# Fitting an antibody Fv to a bacterial DUF6697 domain

The site on this bacterial DUF6697 domain-containing protein poses a mixed chemical problem. Acidic and basic side chains lie among leucines, valines and prolines, so a binder must cover nonpolar surface without burying unpaired charges.

Target sequence: MFSVGHVYTRDEIGNQVGGSKQTYLPTCGGMVVAACLTKDLNPLAPRVILCGTPPMVARAGDILARQTEAIPVFVKLDVNRWEYHGHFRPKASYTSGLEFERLVDGSGRARSDVTRAVVLEPITAA

Starting Fv: VH: QVQLVQSGAEVKKPGASVKVSCKASGYTFTDYYMHWVRQAPGQGLEWMGYIYIKSGSTKYNEKFKGKATMTSDTSASTAYMELSSLRSDDTAVYYCARGPLSPPQYFAYWGQGTTVTVSS VL: DIVMTQSPSTLSASVGDRVTITCKASQSVYGVYAWYQQKPGKAPKLLISDDTGLASGVPSRFSGSGSGTEFTLTISSLQPDDFATYFCQQALFYPTTFGQGTKLEIK

Predicted structure:
Amino acid sequence: MFSVGHVYTRDEIGNQVGGSKQTYLPTCGGMVVAACLTKDLNPLAPRVILCGTPPMVARAGDILARQTEAIPVFVKLDVNRWEYHGHFRPKASYTSGLEFERLVDGSGRARSDVTRAVVLEPITAA
Amino acid sequence: QVQLVQSGAEVKKPGASVKVSCKASGYTFTDYYMHWVRQAPGQGLEWMGYIYIKSGSTKYNEKFKGKATMTSDTSASTAYMELSSLRSDDTAVYYCARGPLSPPQYFAYWGQGTTVTVSS
Amino acid sequence: DIVMTQSPSTLSASVGDRVTITCKASQSVYGVYAWYQQKPGKAPKLLISDDTGLASGVPSRFSGSGSGTEFTLTISSLQPDDFATYFCQQALFYPTTFGQGTKLEIK
């Protein structure tokens, strides 16, 4: 149970959604269960997730890109303070091509540091 | 209640500098981004850049790098934008605008604007 | 930079009319947009953002829609207070950019 704009610790998030309390895309039961994003690695958060190069990080991004289930998204404000932005569903995913280049370039991250860009869509009450 | 109050109108000669202030109240100043937006006479809106108050980190629209300098004074809850080497095409209304805690930056709160006129 | 192009540039309408203003982005901005209203001598006022919909205090006669590269602002029944200039914004990519404006005038 998360309230938009409220701030949580990684323990509070992990205890509720499961998965690792360390990684940006914790998985549980074969699905990504949350996104915990820092602004330096994801300056377009919460709307775009840039997936890094380590194999486990890249795999979590691949799982997210294929799932239809919405996830809670958190953005780090400072040490162990994570702001809840609501639930988001994966809308699009790119590993190459013009859209990938634009999403990575617009973020300011080096292309060599990113394996995938996942665009998210908020779940709204409207 | 969130309020952004800007310094008064300025008339400057070409080559001078101007420093516009934006005093914030009604919220935790250090938690938010402060943006600056320009509107030349009869023109649309142009984003100039932001400062993240907590860290002092800035991002400038390339068009205004070297022209604009954004700073803040957290003890005074005030953001500043300085324009250097003023030219007549710097004549505009300059707004401060508060973004949300995190991107994307939608501007729900604006200062009243500061008119800067550059004329010989 | 992503160019946001509004149409029409000027729109004349009467109280009670339904009006639509269109904004087109030069590339996809993935539905990350906002609309602002500005009256002469005043700062812009946020009307709509894609993440929260209508801004606080904005009447329900205002609505927005859009996707990828095209966005609309609709006013279902114009009121006297609605005659102003309107701007769209793409808020995903830096620099964030605005449309050139649409002036809505009384007929």

All structures and outcomes here were computed, not measured. HC and LC mark the binder's heavy and light chains, each numbered sequentially. Every trial was made from, and compared with, the best design so far, called the reference.

## The heavy-chain loops and CDR-L1

Trial 1 combined HC p.Tyr33Leu in CDR-H1 with HC p.Pro103Tyr in CDR-H3, for a large predicted loss. HC Tyr33 had only grazed target Lys39, and HC Pro103 the target loop at Pro43, Ala45 and Pro46. The variant could not be placed reliably, and those light contacts do not explain why.

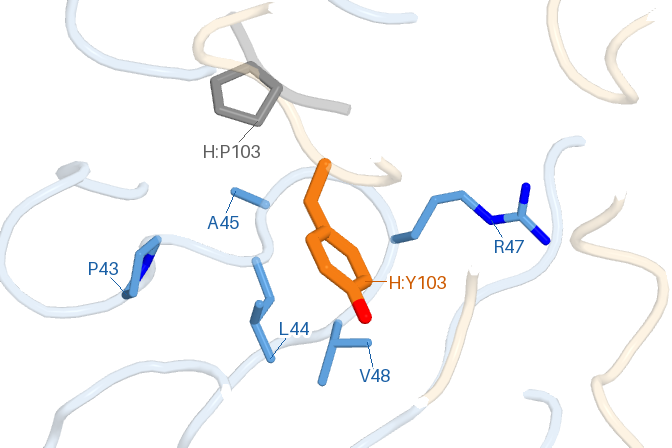
HC p.Pro103Tyr, with the old side chain in gray, the new one in orange, and target Pro43, Leu44, Ala45, Arg47 and Val48 in blue. In every panel, a dashed line is a polar contact in that particular model; only those that persist from model to model count as bonds in the text.

In trial 2, HC p.Asp31Asn, HC p.Lys54Gly and LC p.Tyr30Arg were predicted to be severely damaging. HC Asp31 had no steady partner, but HC Lys54 in CDR-H2 had formed a salt bridge with target Asp78. LC Tyr30 in CDR-L1 had rested against target Tyr94, Leu103 and Val119 while hydrogen-bonding to Glu99. No dependable pose emerged, plausibly because both anchors went at once.

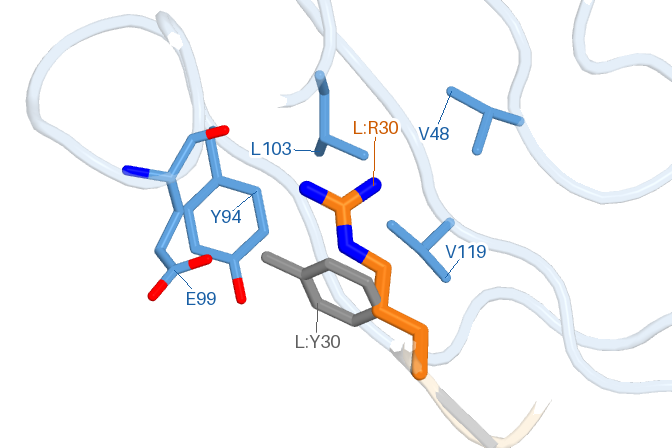
LC p.Tyr30Arg laid onto the reference pose, near target Tyr94, Glu99, Leu103 and Val119.

Trial 3 paired HC p.Lys54Ala with LC p.Gln27Gly, and predicted affinity was lower. Alanine gave up the bridge to target Asp78, while glycine lost the glutamine's hydrogen bond and packing with target Arg102. HC Leu101 also came away from target Glu83. Either truncation could have been responsible.

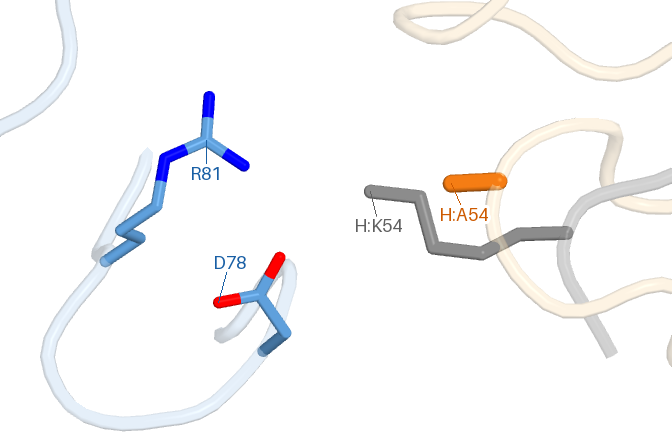
HC p.Lys54Ala beside target Asp78 and Arg81.

With HC p.Tyr33Gln and LC p.Val32Gln in trial 4, the modelled interface deteriorated sharply. The tyrosine had brushed target Lys39 and the valine had leaned on target Arg47. Polar glutamine may cover the aliphatic stems of these residues poorly, but there was no trustworthy pose to check.

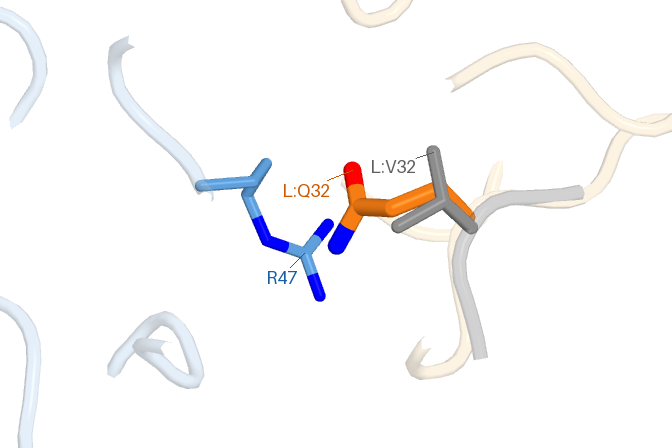
LC p.Val32Gln laid onto the reference pose, beside target Arg47.

## CDR-H3 and its light-chain neighbours

Trial 5 introduced HC p.Leu101His, HC p.Pro103Ile and HC p.Pro104Met, giving a predicted gain, and became the reference. HC Ile103 packed against target Lys39 and Val75, where proline had made only glancing contacts. HC His101 traded target Lys39 and Glu83 for Val4, and HC Met104 kept target Pro46 but not Arg47. New hydrogen bonds joined the HC Ser102 backbone to target Glu83, and LC Tyr94 to target Lys39. Removing two prolines may have let the loop settle, though no single mutation can be credited.

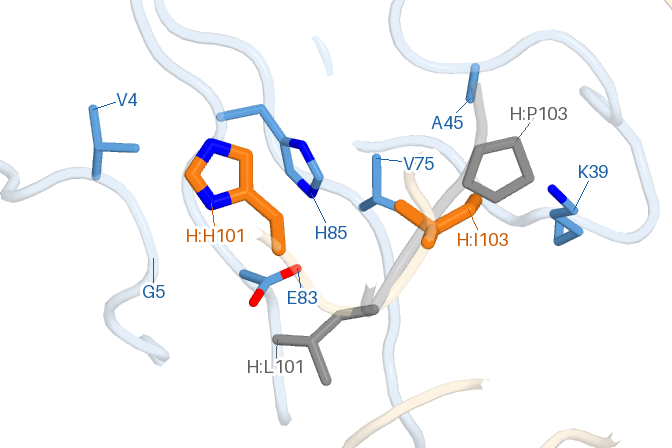
HC p.Pro103Ile and HC p.Leu101His among target Val4, Lys39, Val75, Glu83 and His85.

For HC p.Met104Gly with LC p.Asp51Glu in trial 6, the predicted effect was positive, and both were carried forward. Glycine lost the packing on target Pro46, and the longer CDR-L2 acid merely skimmed target His85 and Phe88 in addition to Pro122. HC Tyr52 also lost a hydrogen bond to the target Leu77 backbone. These contacts leave the gain unexplained.

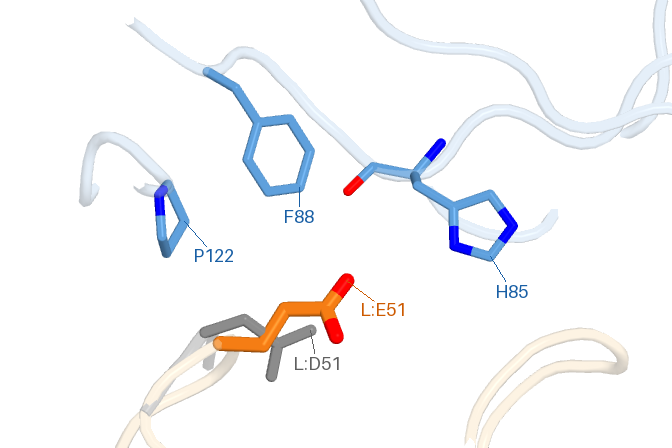
LC p.Asp51Glu near target His85, Phe88 and Pro122.

Trial 7, HC p.Ser102Ala with LC p.Leu92Phe, brought a predicted loss. Alanine kept the backbone bond to target Glu83 and reached Leu77. The CDR-L3 phenylalanine spread beyond target Arg47 onto Val48, Leu103 and Val119. More contact was therefore not enough: perhaps the ring crowded the site, or the serine hydroxyl mattered.

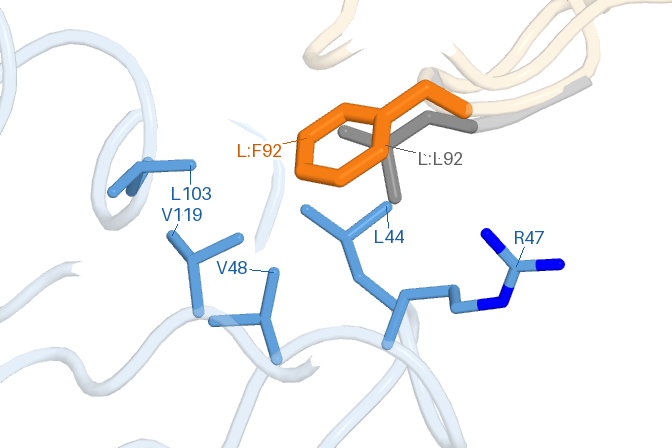
LC p.Leu92Phe with target Arg47, Val48, Leu103 and Val119.

## Around target Lys39, Arg47 and His85

Trial 8 made HC p.Asp31Glu and HC p.Tyr50Phe, with a strongly negative predicted effect. HC Asp31 had by now formed a salt bridge with target Arg81, whereas glutamate paired with target Lys39 in a shifted pose. HC position 50 moved from the edge of target Lys39 to Gly106, and the bridge from HC Lys54 to target Asp78 broke. Even conservative mutations could evidently change the docking.

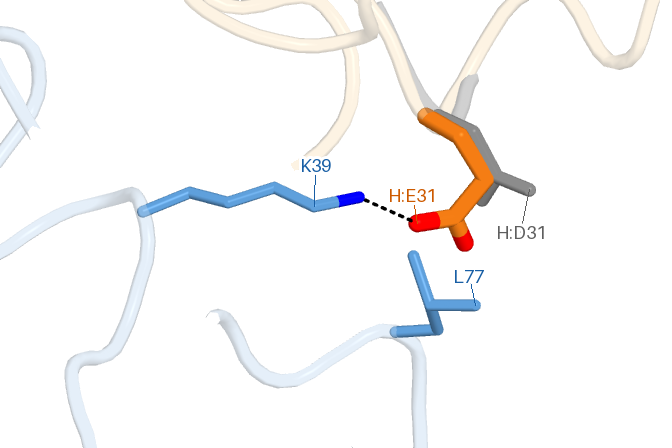
HC p.Asp31Glu near target Lys39 and Leu77, with the old binder laid onto the new pose.

In trial 9, HC p.His101Leu and LC p.Val32Ile were predicted to be advantageous, and both entered the reference. Histidine had been lying against target Gly5 and His85, while the restored leucine covered Val4, Glu83 and His85. LC Ile32 met target Arg47 as valine had. The contacts point toward the leucine, although it was not tested alone.

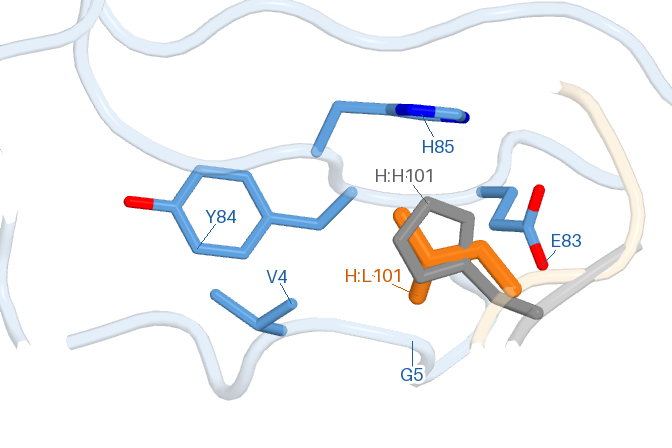
HC p.His101Leu among target Val4, Gly5, Glu83 and His85.

Trial 10 combined HC p.Tyr33His, HC p.Tyr50Phe and LC p.Asp50Pro, and predicted affinity was far lower. HC Tyr50 had no steady contact, but HC Tyr33 had packed against target Lys39 and LC Asp50 had paired with target Arg47. No credible pose was found. Proline removes that charge and restricts the backbone, either of which could have contributed.

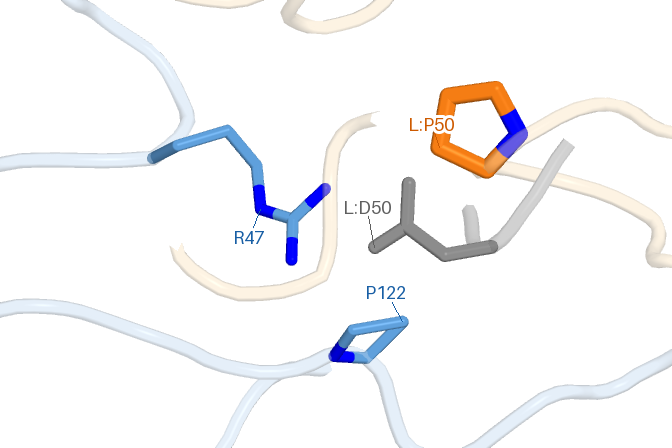
LC p.Asp50Pro laid onto the reference pose, beside target Arg47 and Pro122.

Trial 11's HC p.Tyr52Trp, HC p.Leu101Asn and LC p.Phe93Leu were predicted to be tolerated, leaving the reference unchanged. Tryptophan lay against target Lys39, where tyrosine had only grazed Leu77. Asparagine retained just target His85, and LC Leu93 kept target Leu103 while adding Gly106. Gains and losses may have cancelled.

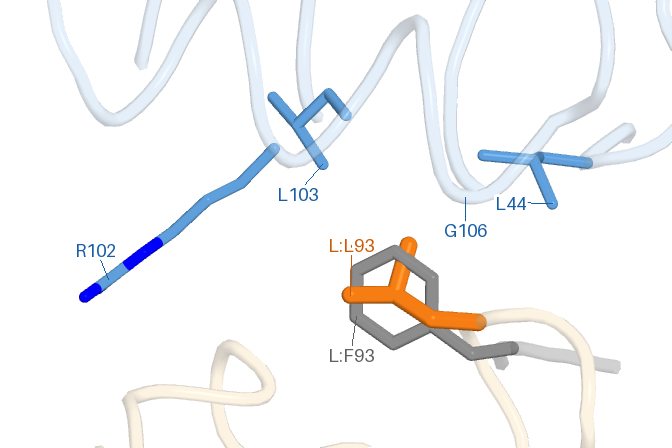
LC p.Phe93Leu near target Leu44, Arg102, Leu103 and Gly106.

HC p.Tyr52His and LC p.Asp50Glu, in trial 12, produced a large predicted loss. Histidine engaged target Leu77 and Glu83. Glutamate kept the bridge to target Arg47 and added Lys91, but approached the like-charged Glu121. The pose shifted, and HC Asp31 and Lys54 lost their salt bridges, which probably outweighed the new contacts.

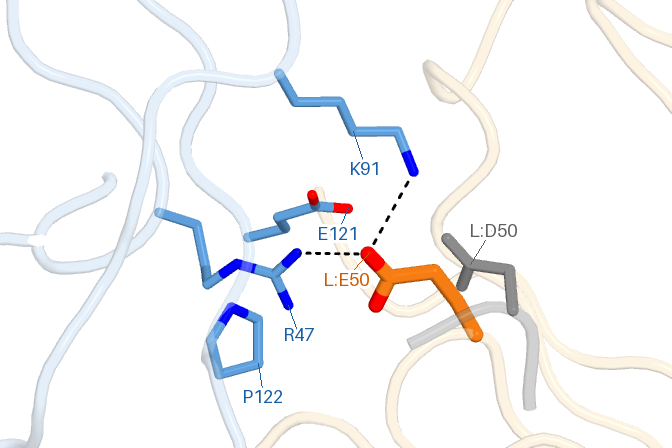
LC p.Asp50Glu with target Arg47, Lys91 and Glu121, the old binder laid onto the new pose.

## The target's Pro43 loop and nearby strands

Trial 13 joined HC p.Ile103Tyr to LC p.Tyr30Leu, and the modelled interface deteriorated. HC Tyr103 kept target Lys39 and hydrogen-bonded to the Pro43 backbone, but left Val75. LC Leu30 still found nonpolar partners, yet lost the packing on target Tyr94 and hydrogen bonds to Lys91 and Glu99. That patch may need a ring and hydroxyl together.

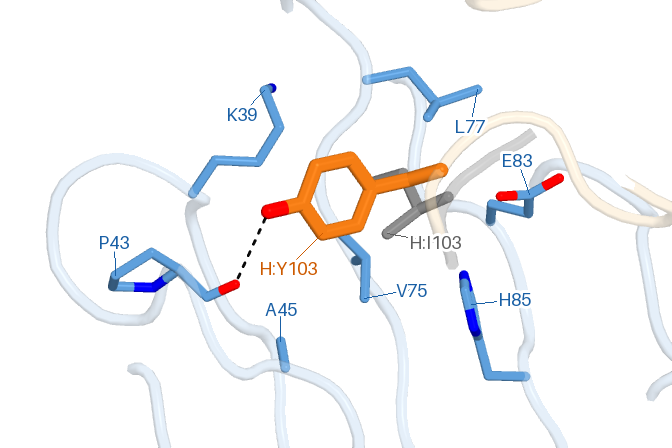
HC p.Ile103Tyr among target Lys39, Pro43, Ala45 and Val75.

Trial 14 joined HC p.Gln105Arg to LC p.Ile32Val; the modelled interface improved, and both were kept. Glutamine had lacked a steady partner, whereas arginine hydrogen-bonded to the backbone of target Pro43, Leu44 and Ala45 and lay against Leu44. A guanidinium group suits exposed carbonyls because it can donate to several at once. It is the likelier cause, since LC position 32 contacted target Arg47 either way, but was not isolated.

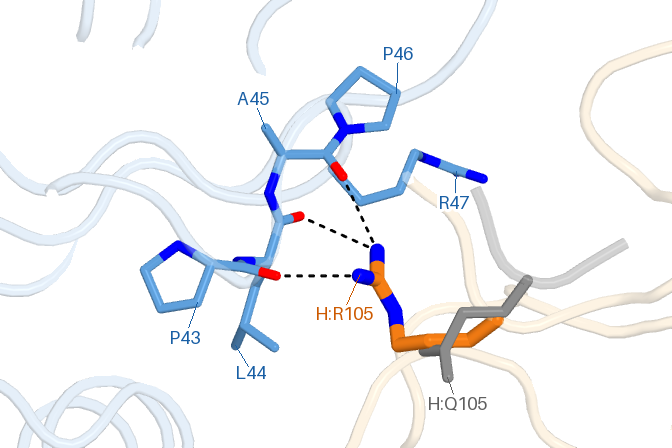
HC p.Gln105Arg beside the target loop from Pro43 to Arg47.

In trial 15, HC p.Asp31Glu and HC p.Arg105Asp were predicted to be damaging. Glutamate preserved the bridge to target Arg81 this time, but HC Asp105 made no steady contact. A carboxylate cannot donate hydrogen bonds to carbonyls, which probably accounts for part of the loss.

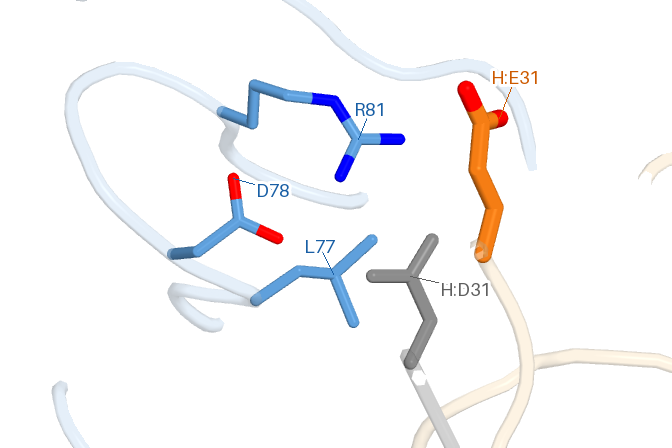
HC p.Asp31Glu beside target Leu77, Asp78 and Arg81.

Trial 16 made HC p.Tyr32Phe and HC p.Leu101Ile, and the predicted effect was negative. Either aromatic ring only brushed target Glu83. Isoleucine kept target His85 but lost leucine's contacts with Val4 and Glu83, suggesting that branching mattered as well as hydrophobicity. HC Ser102 also lost a hydrogen bond to target Lys39.

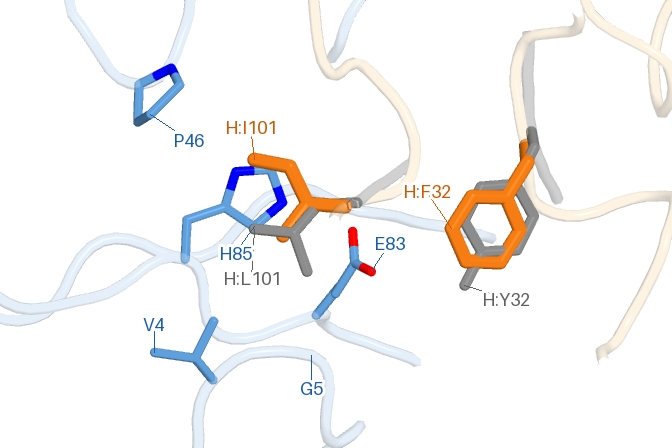
HC p.Leu101Ile and HC p.Tyr32Phe with target Val4, Glu83 and His85.

## The interface as a whole

The best design came from trial 14, with a large predicted gain over the start. It carried HC p.Pro103Ile, HC p.Pro104Gly, HC p.Gln105Arg and LC p.Asp51Glu.

Final Fv: VH: QVQLVQSGAEVKKPGASVKVSCKASGYTFTDYYMHWVRQAPGQGLEWMGYIYIKSGSTKYNEKFKGKATMTSDTSASTAYMELSSLRSDDTAVYYCARGPLSIGRYFAYWGQGTTVTVSS VL: DIVMTQSPSTLSASVGDRVTITCKASQSVYGVYAWYQQKPGKAPKLLISDETGLASGVPSRFSGSGSGTEFTLTISSLQPDDFATYFCQQALFYPTTFGQGTKLEIK

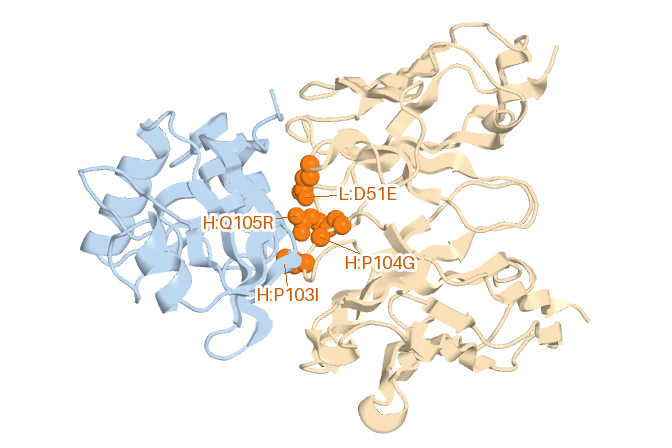
The final complex, with the target in pale blue, the binder in pale orange and side chains that differ from the start as orange spheres.

The predictions favor a CDR-H3 that alternates nonpolar packing with hydrogen bonding. HC Leu101 covers target Val4, Glu83 and His85, HC Ser102 bonds to target Lys39 and Glu83, and HC Ile103 reaches target Val75. HC position 104 needs no side chain, while HC Arg105 supplies donors to the target's Pro43 loop.

Around this core, they favor tyrosine at HC 33 against target Lys39 and at LC 30 against target Tyr94 and Glu99. LC Gln27 meets target Arg102, and a small branched residue at LC 32 rests on target Arg47. The preferred charge pairs are HC Asp31 with target Arg81, HC Lys54 with target Asp78, and LC Asp50 and Glu51 with target Arg47.

The predictions disfavor designs that strip these anchors, lengthen the acids at HC 31 or LC 50, or put aromatic bulk at HC 103 or LC 92. Every trial changed several residues, so each of these single-position preferences remains an inference.